The site on this Enterococcus carbohydrate deacetylase posed a mixed chemical problem: proline, valine and tyrosine side chains sat among charged and amide groups, so a binder had to cover nonpolar surface while accommodating its polar neighbours. All structures and outcomes here are model predictions, and none was tested in the lab.

The target: MTLIINADDFGLSKGQNYGIIDCFLNGVVTSTTLLSTGEAFNHACSLAKNNPKLDIGVHLSLDLGKPISDKQVIPSLLNNDYTFKRYDLEKNYIGVQPEEVYKEWRAQIEKVYAAGLTPSHIDSHHHIHMMLDVFPVYIQLAKEFQLAVRFHPRKWSAEQIQQFSPLLDDLVCADHFLNTFYATTIRPDFFADLQLKQESTYEMMCHPAYLDQWIMENSSYNIQRSIEAETLQHAQTLQYIQQQGIQLINFNQLKRH

The starting 63-residue minibinder: NRKRLETEIFVYKFGIERLERILAGEGYDDDESNPDEEEREAKRARLAELREELAAAEAELAQ

Predicted complex (target, then binder):
């Protein structure tokens, strides 16, 4: 059984970036996804170039910060103050214009390429890519750029799964996605009882960081990021993963299958 | 570039199909399937715009 440990929010802040790099170099993080809209995007790109073995993807956003595109290109996605709108993610759709999502998300991906990086995969902030009026755009961008994808059909009906899951047929993704390493479970003993299925591939999200002023002022998930960073570098965490026969991989390795 | 145009054509077709389903009362749920008349007029206008965008992208790909 294989596991990708993906650190989300690369580029959010400098403390986020340093935490992710240390969890890659000294811990169990195998992949990360980079926010093109993040305040520390340029700092993250510099760190990535100094660590070329770190597997980098794009963390797409429709609800964090400001867009890459000009307001006149994507007016339906924006508030009057040029920030992204907020959406009700409890439904399976958010009422977006798919062509505006395409233009903005293409620009977010292209910004990573323009920085001199070659991303291997995509996911999105708050899993907004799983909304039914967004998902086909997300998939077509993955095909256009030859990227692996995160897939987590949390609230899809059986009819929706039948309608939309065939879009994945030519794309690489893990067999399962784990969102369970979060908030109250972020300690080494989480890894003692994973109970992963044999011969399956897993992706697990995490959000490790060293705290800085930006995180403390702008995220309610703050101290927890530092606990994640300690846990993901803890010798017991690696020991538990090894004892269960779990092989850590990244998306470049997954794509070669 | 051909891959970009192929993606744009897919996205325009997807947007057109969604608007056609919404206007026919076949949206993803009851809220999406029951727009009022002002919303319907806006969606018909958007549908016409997307059909023009699709035709332009298809013409460019054929060159």
């Amino acid at each position: 059984m294989t596991l990708i440990i993906n650190a989300d929010d690369f580029g959010l802040s400098k403390g986020q970036n340093y935490g992710i790099i240390d969890c890659f170099l000294n811990g169990v993080v195998t992949s990360t996804t980079l926010l093109s809209t993040g305040e520390a995007f340029n700092h993250a790109c510099s760190l990535a170039k100094n660590n070329p073995k770190l597997d980098i993807g794009v963390h797409l956003s429709l609800d964090l910060g400001k867009p890459i595109s000009d307001k006149q290109v994507i007016p339906s996605l924006l508030n009057n103050d040029y920030t992204f709108k907020r959406y009700d993610l409890e439904k399976n759709y958010i009422g977006v214009q798919p062509e505006e999502v395409y233009k903005e998300w293409r620009a977010q991906i292209e910004k990573v390429y323009a920085a001199g990086l070659t991303p291997s995969h995509i996911d999105s902030h708050h899993h907004i890519h799983m909304m039914l009026d967004v998902f086909p755009v997300y998939i077509q961008l993955a095909k256009e750029f030859q990227l692996a994808v995160r897939f987590h059909p949390r609230k899809w009906s059986a009819e929706q799964i039948q309608q939309f899951s065939p879009l994945l047929d030519d794309l690489v993704c893990a067999d399962h996605f784990l969102n369970t390493f979060y908030a109250t479970t972020i300690r080494p003993d989480f890894f003692a009882d994973l109970q992963l299925k044999q011969e399956s591939t897993y992706e697990m999200m995490c959000h490790p960081a060293y705290l800085d002023q930006w995180i403390m002022e702008n995220s309610s998930y703050n101290i927890q990021r530092s606990i994640e960073a300690e846990t993901l570098q803890h010798a017991q965490t690696l020991q538990y993963i090894q004892q269960q026969g779990i092989q850590l991989i990244n998306f470049n390795q997954l794509k070669r299958h | 570039n051909r891959k970009r145009l192929e993606t744009e054509i897919f996205v325009y077709k997807f947007g057109i199909e969604r608007l056609e389903r919404i206007l026919a009362g076949e949206g993803y749920d009851d809220d999406e399937s029951n727009p009022d008349e002002e919303e319907r007029e806006a969606k018909r206008a958007r549908l016409a715009e997307l059909r023009e965008e699709l035709a332009a992208a298809e013409a460019e790909l054929a060159q």

The binder met the target with two helices and the loop between them. Mutations always refer to the binder, and each candidate was compared with the parent, meaning the best design up to that point.

The first candidate combined R4M, F10I, R18E and Y28W. On the first helix, Arg4 had touched the target's Arg106, Phe10 its Pro136 and Gln140, and Arg18 its Asp133, while the loop's Tyr28 lay against its Tyr93 and Leu132. This variant was a drop, predicted to bind far worse. No reliable pose emerged. A glutamate facing Asp133 could have been repelled, but any of the four changes might have contributed.

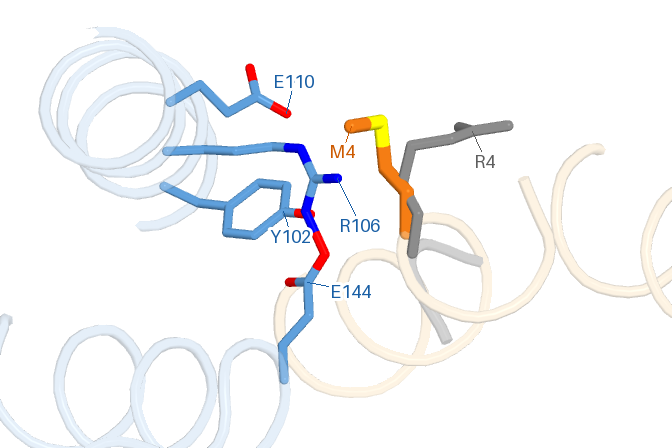
R4M overlaid on the parent's pose near target Tyr102, Arg106, Glu110 and Glu144, with the old side chain gray, the new one orange and target residues blue. The close-ups each come from a single predicted structure, whose polar contacts are dashed; the description keeps to bonds found in a majority of the models.

Y28E and D29N altered the loop, where Tyr28 had covered target Tyr93 and Leu132, and Asp29 had hydrogen-bonded to Tyr93. The candidate was predicted to be about as good a binder as the parent, which stayed. Glu28 still rested on Tyr93, Asn29 only grazed it, and the binder's Glu32 came near the like-charged target Asp133. The aromatic ring at 28 seemed dispensable in this combination.

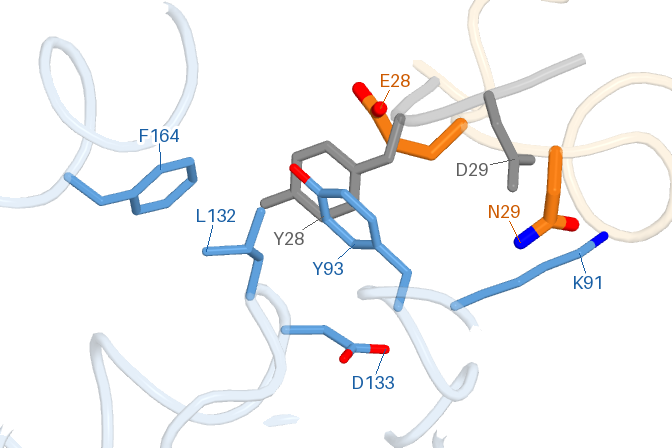
Y28E and D29N with target Lys91, Tyr93, Leu132, Asp133 and Phe164.

Next came K3R, V11A, E32D and N34D. Val11 had nestled among target Pro98, Glu99, Tyr102 and Val137, and Glu32 had touched Tyr93. Lys3 only brushed target Lys143, Glu144 and Gln146, and Asn34 had no lasting partner. Predicted affinity trailed the parent's by a wide margin, and the binder could not be placed with confidence. Alanine plausibly left valine's niche underfilled, though that change was not isolated.

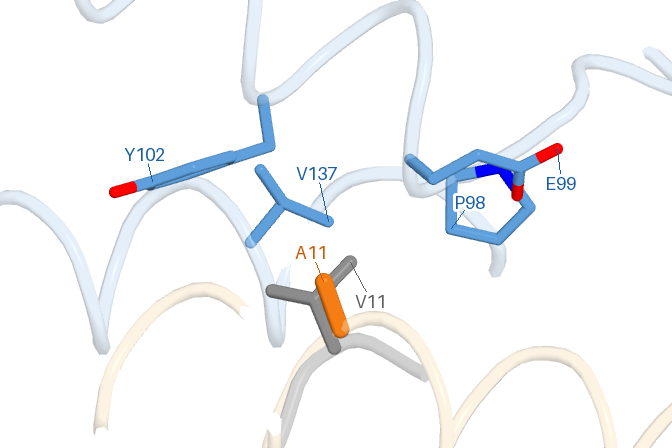
V11A overlaid on the parent's pose among target Pro98, Glu99, Tyr102 and Val137.

R18E, D29E, E32D and R46E were tried together. Arg18 had met target Asp133, Asp29 and Glu32 had met Tyr93, and Arg46, on the second helix, had hydrogen-bonded to Gln97 and formed a salt bridge with Glu99. The binder ended up binding worse in the model. It took a different pose, with Glu18 paired to target Arg154, Glu29 skimming Arg154 and Tyr182, and Asp32 and Glu46 unengaged. Reversing two positive charges that faced acidic residues probably disfavored the original placement.

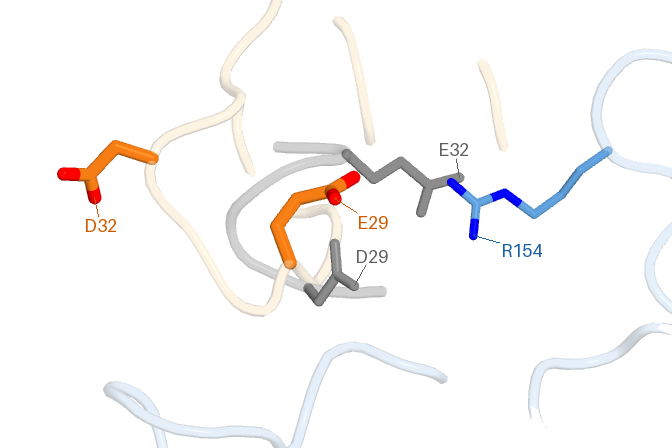
D29E and E32D near target Arg154, with the parent overlaid on the new pose.

Another candidate carried K3R, E8L and E26R. Lys3 had been at the fringe near target Glu144, Glu8 had leaned on Tyr102, and Glu26 had made no steady contact. Following these mutations, the complex was predicted to be far less stable. No dependable pose was found, and the old contacts offered no clear explanation.

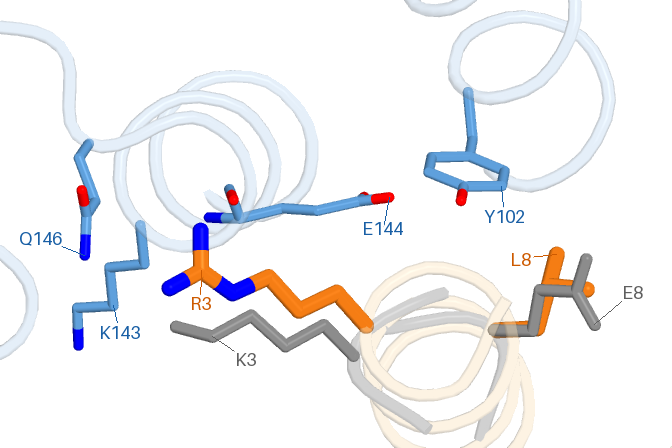
E8L and K3R overlaid on the parent's pose beside target Tyr102, Lys143, Glu144 and Gln146.

Y28E was then paired with E49S, replacing the ring against target Tyr93 and Leu132 and a second-helix glutamate with no regular partner. This one was a drop, with much weaker predicted binding and no trustworthy pose. Y28E had been tolerated alongside D29N, so it could not simply be blamed; the contacts left the difference unexplained.

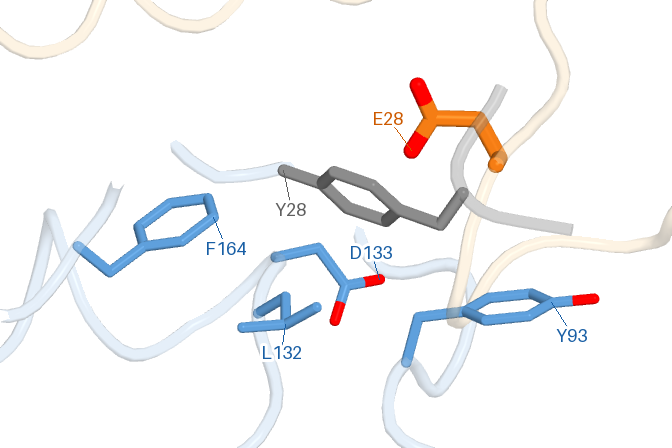
Y28E overlaid on the parent's pose near target Tyr93, Leu132, Asp133 and Phe164.

T7A came with D29N. Thr7 had packed against target Tyr102 and Gln140 and hydrogen-bonded to Glu144, while Asp29 had bonded to Tyr93. The variant was predicted to be a better binder and became the parent. Ala7 sat against Tyr102 and Glu144, and Asn29 hydrogen-bonded to the backbone of Tyr93. Phe10 also reached target Leu167, and Val11 reached Gln140. A smaller residue at 7, and one that favors helices, may have let the helix settle closer, although the two mutations shared the credit.

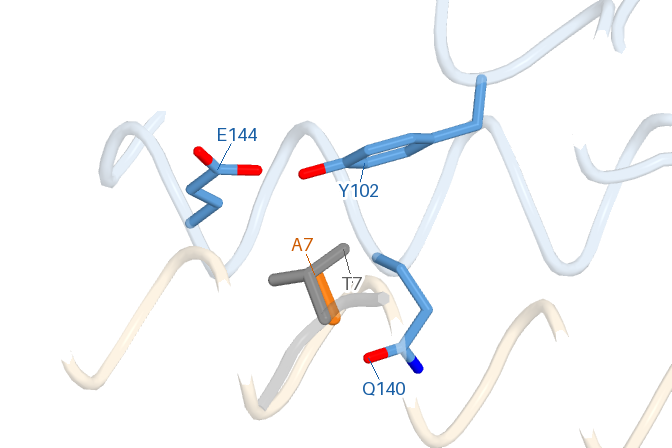
T7A with target Tyr102, Gln140 and Glu144.

K3R, E8L and E49S followed. Lys3 had barely reached target Glu144 and Gln146, Glu8 had rested on Tyr102, and Glu49 had been unengaged. Predicted affinity exceeded the parent's, and all three were carried forward. Arg3 lay against Glu144 and hydrogen-bonded to its backbone, Leu8 packed on Tyr102, and Ser49 stayed clear. Arg46 gained packing against target Gln97 but lost it against Glu99, and Phe10 left Pro136. Arginine's reach and leucine's fit to an aromatic ring could have helped. Yet all three had appeared in losing candidates, so any benefit apparently depended on the surrounding sequence.

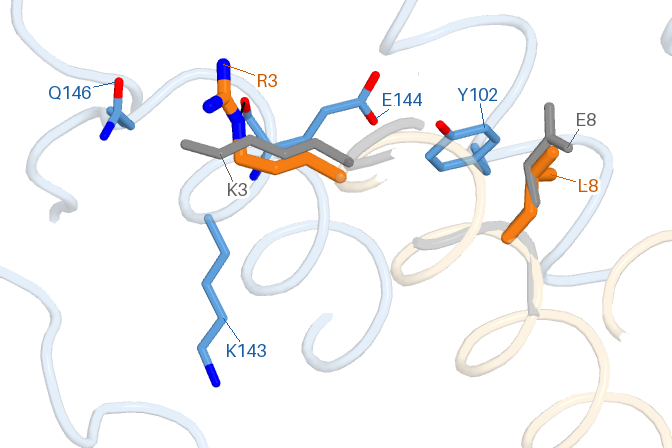
K3R and E8L with target Tyr102, Lys143, Glu144 and Gln146.

The next set was A7H, V11L, Y28M and N29H. Ala7 and Val11 had both contacted target Tyr102 and Gln140, with Val11 also meeting Pro98, Glu99 and Val137. Tyr28 and, faintly, Asn29 had touched Tyr93. The binder ended up far worse in predicted binding, without a convincing pose. Larger side chains at 7 and 11 may have crowded the helix off the surface, though the loop had changed too.

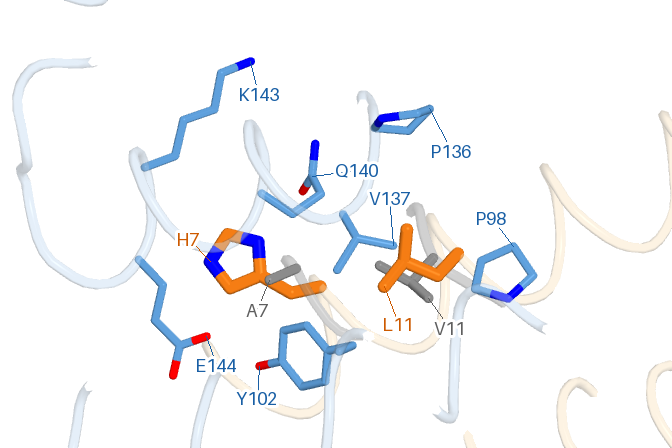
V11L and A7H with target Pro98, Tyr102, Pro136, Val137, Gln140, Lys143 and Glu144.

R3I, E6K, F10Q and Y28Q formed another candidate. Arg3 had bonded to the backbone of target Glu144, Glu6 had grazed Gln140, Phe10 had packed against Gln140 and Leu167, and Tyr28 against Tyr93. The modelled complex was much less stable, and its pose was uncertain. Isoleucine could not supply arginine's side-chain hydrogen bond, and glutamine offered less nonpolar surface than phenylalanine, so either might have mattered.

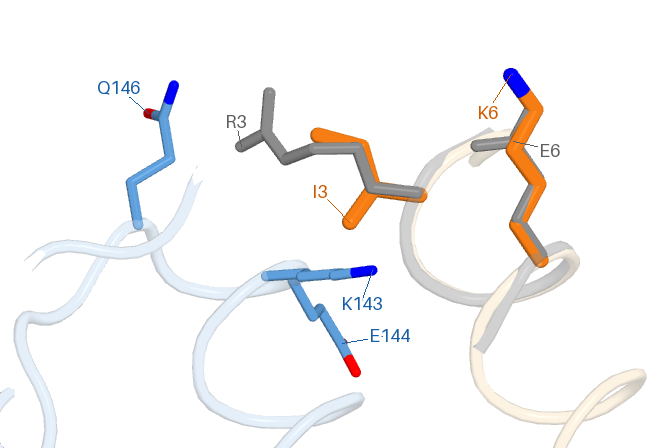
R3I and E6K overlaid on the parent's pose near target Lys143, Glu144 and Gln146.

R3E, V11R, R18K and D30F changed Arg3 beside target Glu144, Val11 in its niche, Arg18 in its salt bridge to Asp133, and Asp30, which skimmed Lys91 and Tyr93. The variant was a drop, expected to bind far more weakly. The binder moved elsewhere on the target: Arg11 met Ser120 and Gln146, Lys18 paired with Glu110, Phe30 lay on Ile68, Ala107 and Glu110, and Glu3 grazed Arg256. A long, charged arginine probably could not fit where valine had been.

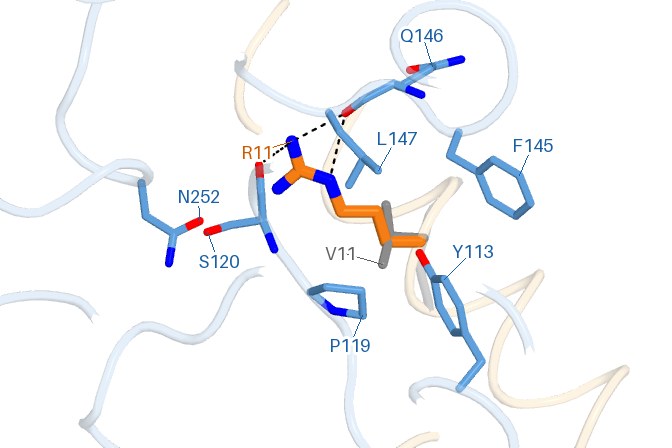
V11R with target Tyr113, Pro119, Ser120, Phe145, Gln146, Leu147 and Asn252, the parent overlaid on the new pose.

Then came R4Y, F10E, F14Y and N29F. Arg4 had touched target Arg106 and Glu144, Phe10 had touched Gln140 and Leu167, Phe14 had covered Pro98, Asp133 and Pro136, and Asn29 had brushed Tyr93. This was predicted to be a far worse binder than the parent. Tyr4 added target Tyr102, Tyr14 bonded to the backbone of Leu132, and Phe29 packed on Tyr93. However, the pose shifted, and Glu10 lost Leu167, Tyr28 lost Tyr93, and Arg46 lost its packing on Gln97. The new contacts apparently did not make up for the lost ones.

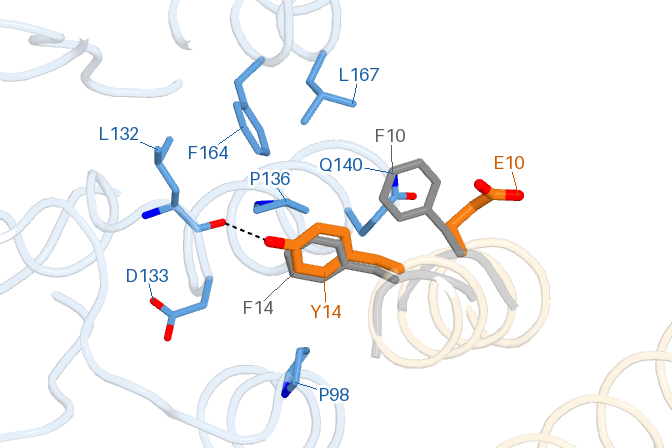
F14Y and F10E with target Pro98, Leu132, Asp133, Pro136, Gln140, Phe164 and Leu167.

G27A, Y28E, D30P and S33Q all fell in the loop. Tyr28 had rested on target Tyr93, Asp30 had grazed Lys91 and Tyr93, and Gly27 and Ser33 had lacked steady partners. Predicted affinity exceeded the parent's, making this the new parent. Glu28 hydrogen-bonded to Tyr93, Asn29 packed against it, and Asp31 formed a salt bridge with target Lys91. Ala27, Pro30 and Gln33 made no lasting contact, but alanine and proline restrict the backbone and may have steadied the loop. Given its mixed history, Y28E could not claim the gain alone.

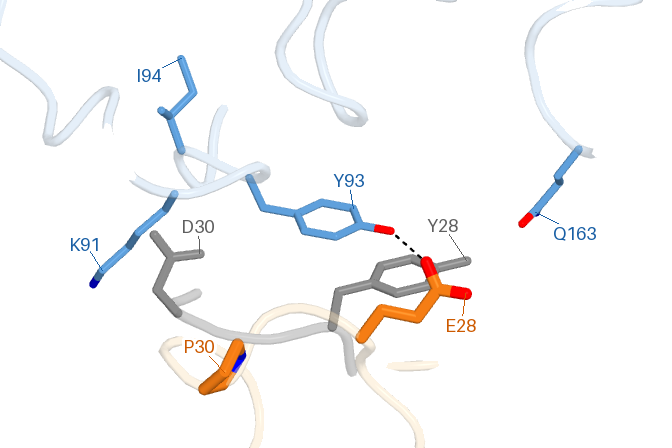
Y28E and D30P with target Lys91, Tyr93, Ile94 and Gln163.

R18H and D31N replaced two salt-bridging residues, Arg18 opposite target Asp133 and Asp31 opposite Lys91. The binder ended up binding worse in the prediction. Neither His18 nor Asn31 held a contact. Asparagine is neutral, and histidine is shorter than arginine and mostly uncharged, so losing one or both ion pairs was the likely cause.

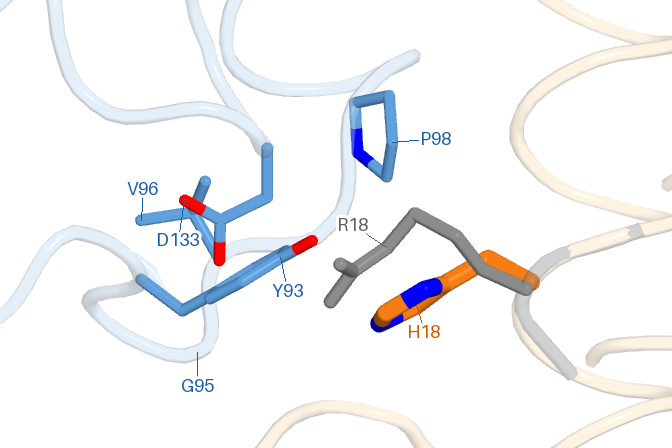
R18H with target Tyr93, Gly95, Val96, Pro98 and Asp133.

E6L, F10R and R18I were combined as well. Glu6 had skimmed target Gln140, Phe10 had lain against Gln140 and Leu167, and Arg18 had paired with Asp133. The complex was computed to be far less stable, with no reliable pose. Putting a charge beside Leu167 while removing the one facing Asp133 plausibly mismatched both spots.

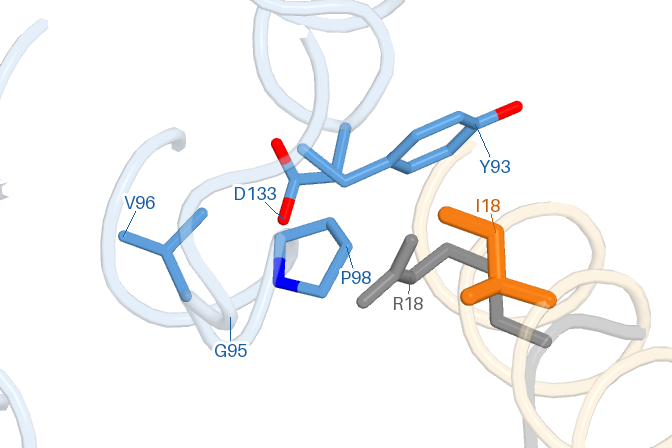
R18I overlaid on the parent's pose near target Tyr93, Gly95, Val96, Pro98 and Asp133.

The best design overall carried K3R, T7A, E8L, G27A, Y28E, D29N, D30P, S33Q and E49S. It had a confidently modelled interface and was predicted to bind far better than the start.

Its sequence: NRRRLEALIFVYKFGIERLERILAGEAENPDEQNPDEEEREAKRARLASLREELAAAEAELAQ

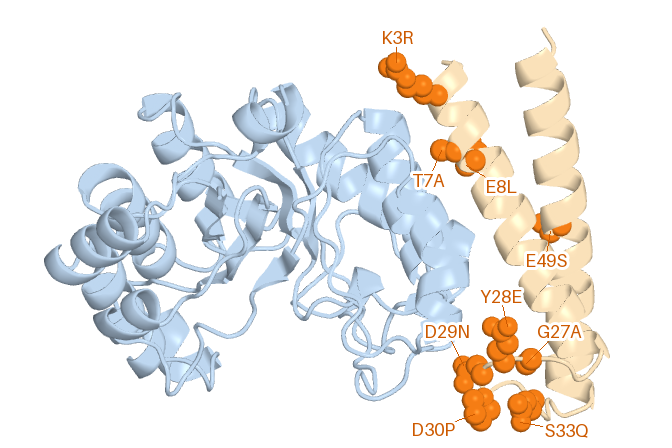
The final complex, with the target pale blue, the binder pale orange and side chains that differ from the start as orange spheres.

With the caveat that every mutation was tested in company, the predictions favor a compact nonpolar face on the binder's first helix. That means a small Ala7 and a Leu8 against target Tyr102, Val11 among Pro98, Tyr102 and Val137, Phe10 toward Gln140 and Leu167, and Phe14 over Pro98 and Pro136. Around it they favor complementary polar groups: Arg3 near target Glu144 and Gln146, Arg18 opposite Asp133, Arg46 at Gln97 and Glu99, and Asp31 opposite Lys91. In the loop, Glu28 and Asn29 suited target Tyr93 when accompanied by Ala27, Pro30 and Gln33. The predictions argue against bulk at binder position 7, resizing Val11, polar or charged replacements for Phe10, and neutralizing or reversing the charges that form salt bridges.